Minibinder substitutions against a Streptomycetaceae acyl-ACP desaturase

Target, acyl-ACP desaturase (possibly a single domain): MRKDQENQLQEVFDTYALTWGPVQWRSRVAAVRRTGNDTFASMLYALAAVETDSALMRRKVHAIRGDRANALAQFNILWLAEEAEHGYALRAAASALGAPRKPSAVRRNTRHIRALVTWPTLYAAGLLMPHIQAMYCVLGAMQEYIALTTYRRIGELVGDPALDDLLKAIARQESHHMKFYRNCALILLEEPGARGTARLTMPTLWRPPGIDLLGLDRWLDVFGPLLRDPVYADRLARADAVLGDLIEDHSVTPMTSFLAKAGPRLHAAADTVPAPAGSTAVRLPLVGAADRSVGGRRR

Starting minibinder, 83 residues: MKKKEKKKKKKRKKFMSLFFEFLAEKEKYADKIIDYLDDDDDDDDDDDDDDEEREAFDKELDKQYRRQERIFKKLVNLVIDAE

Predicted starting complex, target first:
Amino acid sequence: MRKDQENQLQEVFDTYALTWGPVQWRSRVAAVRRTGNDTFASMLYALAAVETDSALMRRKVHAIRGDRANALAQFNILWLAEEAEHGYALRAAASALGAPRKPSAVRRNTRHIRALVTWPTLYAAGLLMPHIQAMYCVLGAMQEYIALTTYRRIGELVGDPALDDLLKAIARQESHHMKFYRNCALILLEEPGARGTARLTMPTLWRPPGIDLLGLDRWLDVFGPLLRDPVYADRLARADAVLGDLIEDHSVTPMTSFLAKAGPRLHAAADTVPAPAGSTAVRLPLVGAADRSVGGRRR
Amino acid sequence: MKKKEKKKKKKRKKFMSLFFEFLAEKEKYADKIIDYLDDDDDDDDDDDDDDEEREAFDKELDKQYRRQERIFKKLVNLVIDAE
Repeated sequence: MRKDQENQLQEVFDTYALTWGPVQWRSRVAAVRRTGNDTFASMLYALAAVETDSALMRRKVHAIRGDRANALAQFNILWLAEEAEHGYALRAAASALGAPRKPSAVRRNTRHIRALVTWPTLYAAGLLMPHIQAMYCVLGAMQEYIALTTYRRIGELVGDPALDDLLKAIARQESHHMKFYRNCALILLEEPGARGTARLTMPTLWRPPGIDLLGLDRWLDVFGPLLRDPVYADRLARADAVLGDLIEDHSVTPMTSFLAKAGPRLHAAADTVPAPAGSTAVRLPLVGAADRSVGGRRR
Repeated sequence: MKKKEKKKKKKRKKFMSLFFEFLAEKEKYADKIIDYLDDDDDDDDDDDDDDEEREAFDKELDKQYRRQERIFKKLVNLVIDAE
């Protein structure tokens, strides 16, 4: 890495470090209402698992490289602490909603086995792949955009002001992470051949957050209700613009391609109807729509 | 002049030492949370005592977070003093 480039990256990190601040999850979680909302609780539990898996993987990579000499390594340490906090806060928020905690789709031993396979591959890629730091920051910018968009939309839909405030605080930290990755990527992509490498590799390297942990079926089951929301789907597709701006090529659209491929399965998963127990289980009930007479009483 | 430059260099060394201490505390904090969350994902077990365990863990996290805040405040003060 060139010395002037190292100085530029350090300035980006110094700016990021000034944004450090607590999410204040304890007070916000305490104010969450116990609605028993199974849909949002399931999303939050899954997001907590995704945050934990990402932090576990990044910790293993960081421990082996062991350096704290550069801005990316310093950022990774602060990032790990914030992402771990997100996982904890999201778990606590899901529990506070009062829906029964569901069994994990992925057992702990399976997660650790996946880490053992994945981390040597990432380590080898780091030694062999040209412009690995640029690719890391491009991927980071995309993933952080998706994260902040996801948390904001859940907060808008959940109908709980305390939970909305928590998710906005998490999303703000994710937006600071995205800004760091984006600004670093802009610097690193000035290396000769770096943008070309990104254009060739991003369609293969990029995957939706959490899909490798959960598998496609579980991922669609949990996030399907959110993915069917047209406001979220539109915002999520804008992740391609984050990528396209960085690589100066808007024909590379992995998020849009994924959403198009997932569409038929997303609709098929939505058509799974509960057993014919008779009553309508309203998922996001309107007051008037769900108000039925019981036992002959009328208002 | 030389005295002033030696004083600035000493302040920068102190800042970097504190900053690496801050990073070390952040790593410990992250490790504790990650290990807790990884361990808690085993839902085969009885979770009747999760509330007591979580409250004790929250207190431990608060202690570690306040250690981080104290170091960060020292870092900010060194920056302010250095102009």

The site was largely helical. The binder's first helix ran from target F13, past a nonpolar stretch formed by W20, I77, L78, L80, A81 and A84, to a basic region that included R59, R91 and R111. Its second helix lay against target W20, P22, R26 and Y88. All structures and binding outcomes here were computed, and none was tested by experiment. Each candidate was made from, and compared with, the best design up to that point, called the template.

Candidate 1. Following substitution of D to Q at position 41, D to L at position 58 and F to M at position 72, predicted binding to the target was greatly reduced. In the template, binder D41 formed salt bridges with target R91 and R111, D58 paired with target R26 and hydrogen-bonded to Y88, and F72 rested on target W20. The candidate could not be placed reliably on the target. Losing acidic partners for the arginines was a plausible cause, but the individual effects could not be separated. The starting design remained the template.

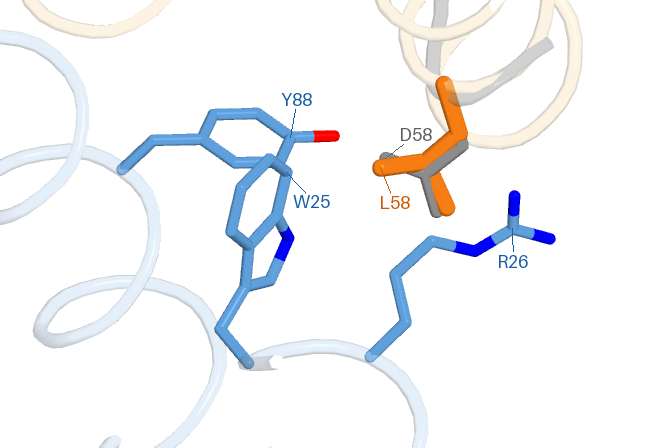
D to L at position 58 near target W25, R26 and Y88, with the designs superposed, the old side chain gray, the new one orange and target residues blue. Dashes in these pictures mark polar contacts in a single prediction; the description keeps to bonds found in a majority of the models.

Candidate 2. When A to G at position 30, D to E at position 62 and E to K at position 69 were introduced, the modelled complex was much weaker. Binder A30 had sat against target L80 and A81, D62 had paired with target R26, and E69 had only grazed target W20. No dependable binding geometry emerged. Glycine removes a packing methyl group and tends to loosen helices, which may have mattered, although the other substitutions could also have contributed. None was kept.

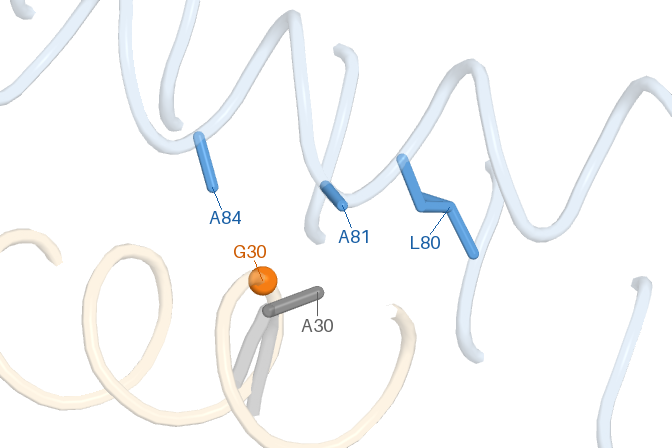
A to G at position 30 near target L80, A81 and A84, with the designs superposed.

Candidate 3. The predicted outcome of I to Q at position 33, L to D at position 37 and D to Y at position 50 was strong destabilization of the complex. Binder I33 had covered target A84 and E85, and L37 had nestled among target T52, G87, Y88 and R91. Position 50, in a loop, had no lasting contact. The candidate's placement was uncertain, perhaps because polar groups are costly to bury where aliphatic side chains had fitted. The template was unchanged.

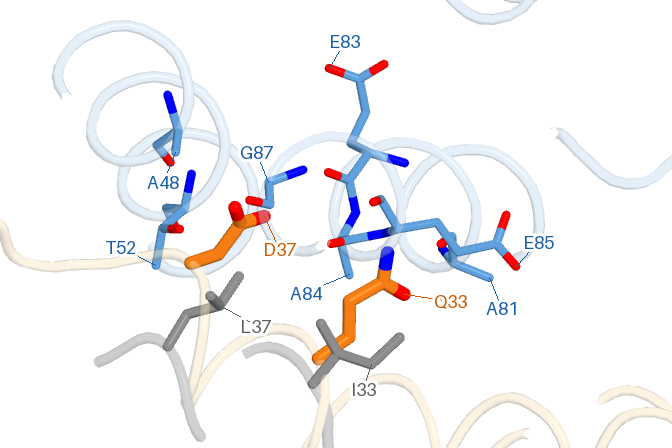
L to D at position 37 and I to Q at position 33 near target T52, A84, E85 and G87, with the designs superposed.

Candidate 4. Following Y to R at position 65, predicted binding was enhanced. The tyrosine, on the second helix, had leaned on target W20 and P22, whereas the arginine only brushed target E85. Elsewhere, binder E55 gained a salt bridge with target R26, E69 reached target P22, and I34 exchanged target A84 for L80. The arginine's own contact hardly explained the gain, which may have come from a small resettling of the helices. This candidate became the template.

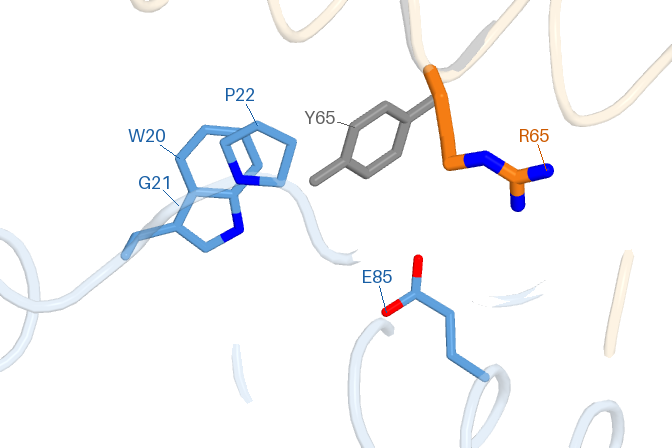
Y to R at position 65 with target W20, G21, P22 and E85.

Candidate 5. When D to L at position 58 was introduced alone, the predicted complex was weaker. The leucine lay against target W25, R26 and Y88, but could not reproduce the aspartate's salt bridge to R26 or hydrogen bond to Y88. Binder L61 also lost target Y88. New nonpolar contacts, including binder F19 with target A17 and F72 with target L18, apparently did not compensate, suggesting that the polar interactions at position 58 were worth more. D58 was retained.

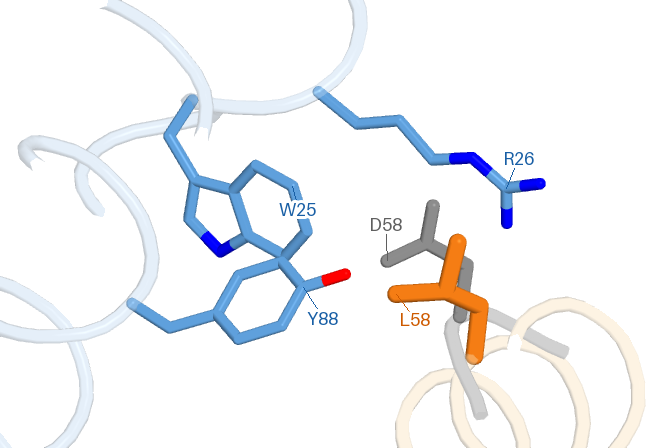
D to L at position 58 with target W25, R26 and Y88.

Candidate 6. As modelled, D to N at position 40 left the stability of the complex essentially unchanged. The aspartate's salt bridge with target R91 gave way to a hydrogen bond involving the backbone. The charge seemed dispensable, possibly because neighboring binder D41 could also pair with R91. The substitution was not carried forward.

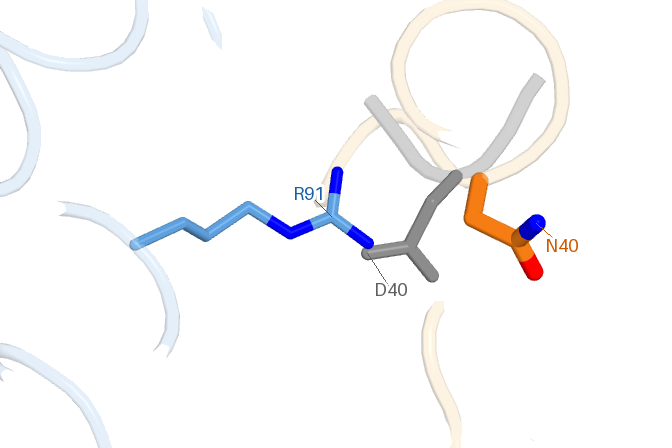
D to N at position 40 with target R91.

Candidate 7. Following F to I at position 72, predicted binding was greatly reduced. The phenylalanine had packed against target W20, but the binder now adopted a different orientation, with the isoleucine on target A81. A shorter, beta-branched side chain may have been a poor replacement for a flat ring beside the tryptophan, even though both were hydrophobic. The template stayed as it was.

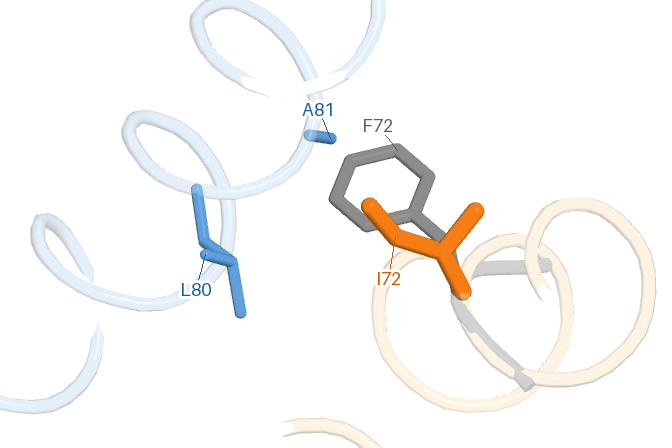
F to I at position 72 near target L80 and A81, with the designs superposed.

Candidate 8. When F to L at position 19 was introduced, the modelled complex was tighter. Both side chains contacted target F13, and the differences lay around them. Binder R12 gained a salt bridge with target D14, F15 settled against D14, and F20 reached target Q74. Farther along, binder I34, L37 and E69 lost touch with target L80, G87 and P22, respectively. The smaller leucine may have let the early turns of the first helix lie closer to the target. This candidate became the template, now carrying R65 and L19.

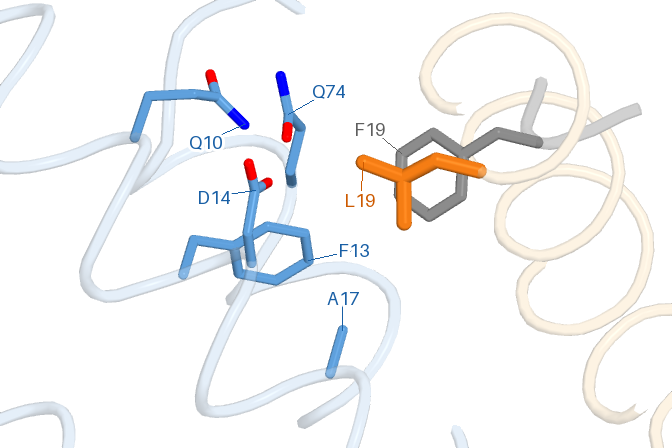
F to L at position 19 with target Q10, F13, D14, A17 and Q74.

Candidate 9. The computed outcome of K to D at position 26 was severe destabilization of the complex. Binder K26 had stretched across target W20, L78 and A81, and with aspartate no reliable arrangement was found. The lysine had probably served as a packing residue through its long hydrocarbon stem. Aspartate lacks that reach and would bring a negative charge close to the nonpolar surface. K26 was retained.

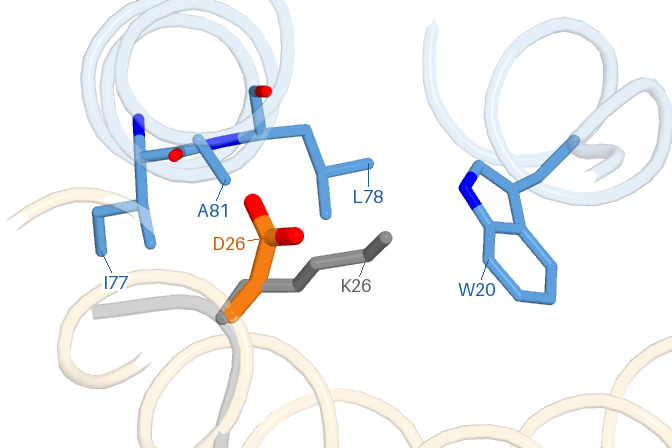
K to D at position 26 near target W20, I77, L78 and A81, with the designs superposed.

Candidate 10. Following L to F at position 23, K to D at position 26 and F to H at position 72, predicted binding was sharply reduced. The binder docked differently. Position 23 left target Q74, I77 and L78 for R58, while position 26 left the W20 patch and merely skimmed target A55 and R58. Position 72 moved from target L18 and W20 to L80 and A81, hydrogen-bonding to the backbone of I77. Because aspartate at position 26 had been so damaging alone, the result said little about the other substitutions. The candidate was set aside.

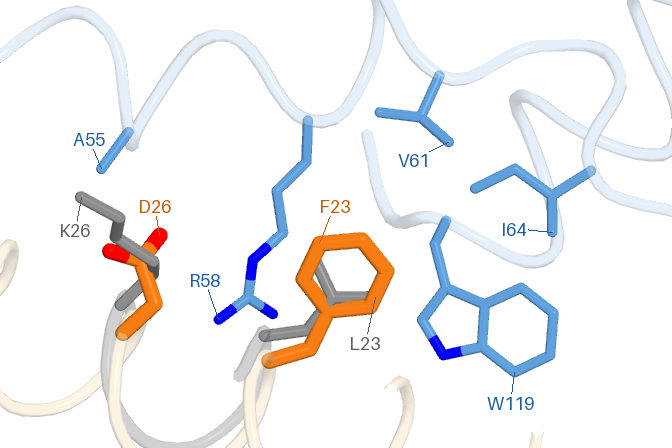
L to F at position 23 and K to D at position 26 near target A55, R58, V61, I64 and W119, with the designs superposed.

Candidate 11. When D to E at position 81 was introduced, the predicted complex was about as tight as before. Neither side chain, near the end of the second helix, made a persistent target contact, so a similar result for the slightly longer acid was unsurprising. The template kept D81.

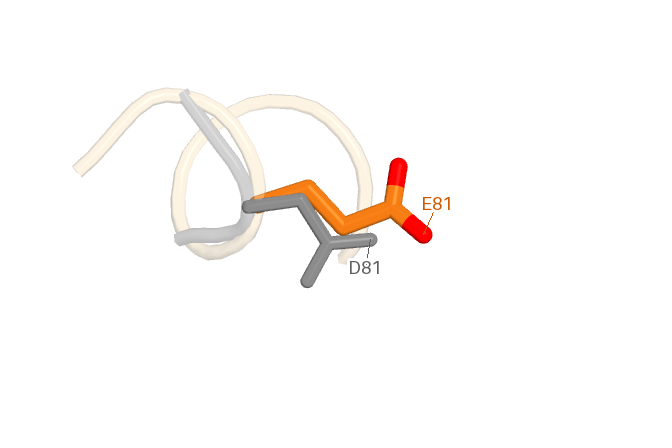
D to E at position 81, with no target residue close enough to be drawn.

Candidate 12. The predicted outcome of E to K at position 27, D to E at position 58 and L to R at position 75 was a much less stable complex. Binder K27 packed more fully on target I77 than the glutamate had, and position 75 still only grazed target L18. E58 formed a salt bridge with target R26 but lost the aspartate's packing and hydrogen bond with Y88. The contacts of binder R12 and F15 with target D14, and of F20 with target Q74, also vanished. These losses, or added positive charge near an arginine-rich site, might have been responsible, but no single substitution could be blamed. None was adopted.

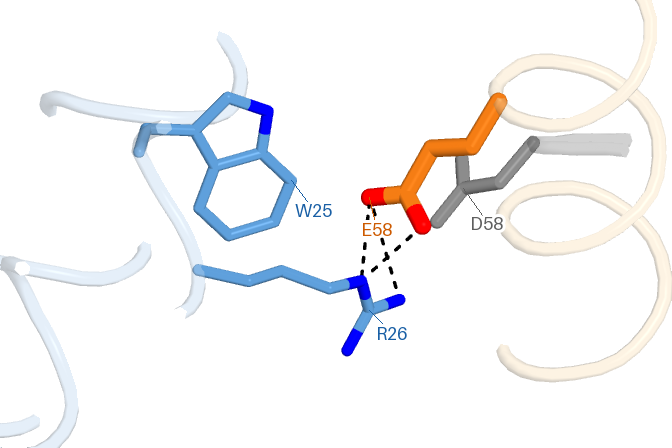
D to E at position 58 near target W25 and R26, with the designs superposed.

Candidate 13. Following I to L at position 34, Y to W at position 36 and F to H at position 72, predicted binding was enhanced. Binder L34 kept target A55, R59 and A84 and added L56, while W36 offered a broader ring to target Y88. H72 stayed on target W20 and hydrogen-bonded to the backbone of A17 and L18, which phenylalanine's side chain cannot do. Binder F15 gained target L18 and E27 packed more closely on target I77, although D40 lost a salt bridge to target R101. Better fit and the new hydrogen bonds were both plausible contributors, so credit belonged to the set, which entered the template together.

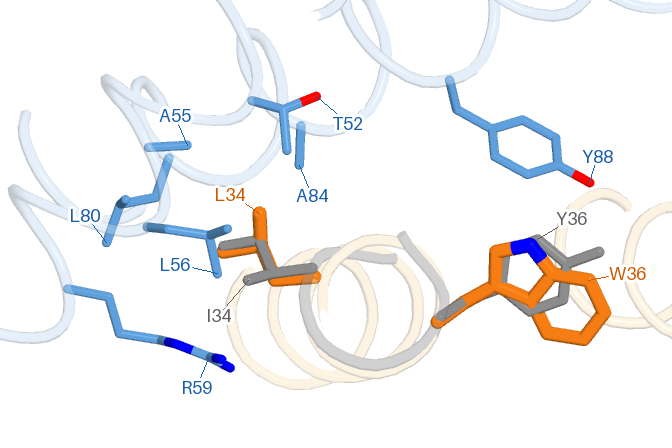
I to L at position 34 and Y to W at position 36 with target T52, A55, L56, R59, L80, A84 and Y88.

Candidate 14. When K to Y at position 26, I to R at position 33 and E to Y at position 55 were introduced, the modelled complex was far weaker. The binder shifted, with Y26 on target L80 instead of W20, L78 and A81. Binder R33 held target A84 but traded E85 for Y88, and Y55 had no steady contact to replace the salt bridge with target R26. Binder F15 slid from target D14 and L18 to F13, and L23 lost target Q74. Bulkier residues may have pushed the first helix out of register, though the lost charge pair could also have counted. The substitutions were discarded.

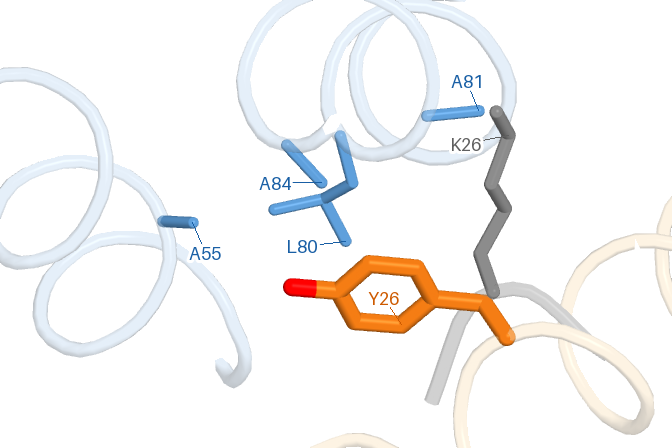
K to Y at position 26 near target A55, L80, A81 and A84, with the designs superposed.

Candidate 13 was the best design overall, with a confidently modelled interface and far better predicted binding than the start. It carried L19, L34, W36, R65 and H72.

Final sequence: MKKKEKKKKKKRKKFMSLLFEFLAEKEKYADKILDWLDDDDDDDDDDDDDDEEREAFDKELDKQRRRQERIHKKLVNLVIDAE

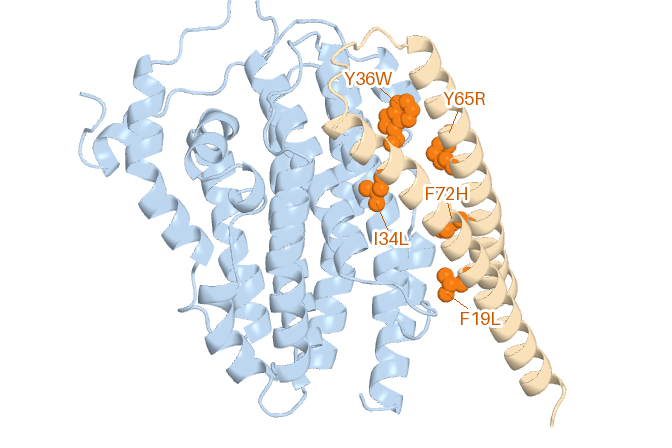
The final complex, with the target pale blue, the binder pale orange and side chains that differ from the start as orange spheres.

Taken together, the predictions favored a first helix that fitted closely along the target's nonpolar stretch. Leucine was preferred to phenylalanine at binder position 19, against target F13, and the long lysine at position 26 suited target W20, L78 and A81. Binder F22, L23, A30, I33, L34 and L37 completed this face, with W36 on target Y88, although none of these was tested alone. Acidic residues at binder positions 27, 31, 35, 38, 40, 41, 55 and 62 met the surrounding target arginines, with asparagine tolerated at 40. On the second helix, the predictions favored aspartate at 58 beside target R26 and Y88, arginine over tyrosine at 65, and a flat ring at 72 against target W20, with histidine also able to bond to the nearby backbone.

The clearest things to avoid, according to the predictions, were aspartate at position 26, leucine at 58 and isoleucine at 72. Glycine at 30, polar or charged residues at 33 and 37, and removal of the acids at 41 or 55 were also suspect, but only on evidence from combined substitutions.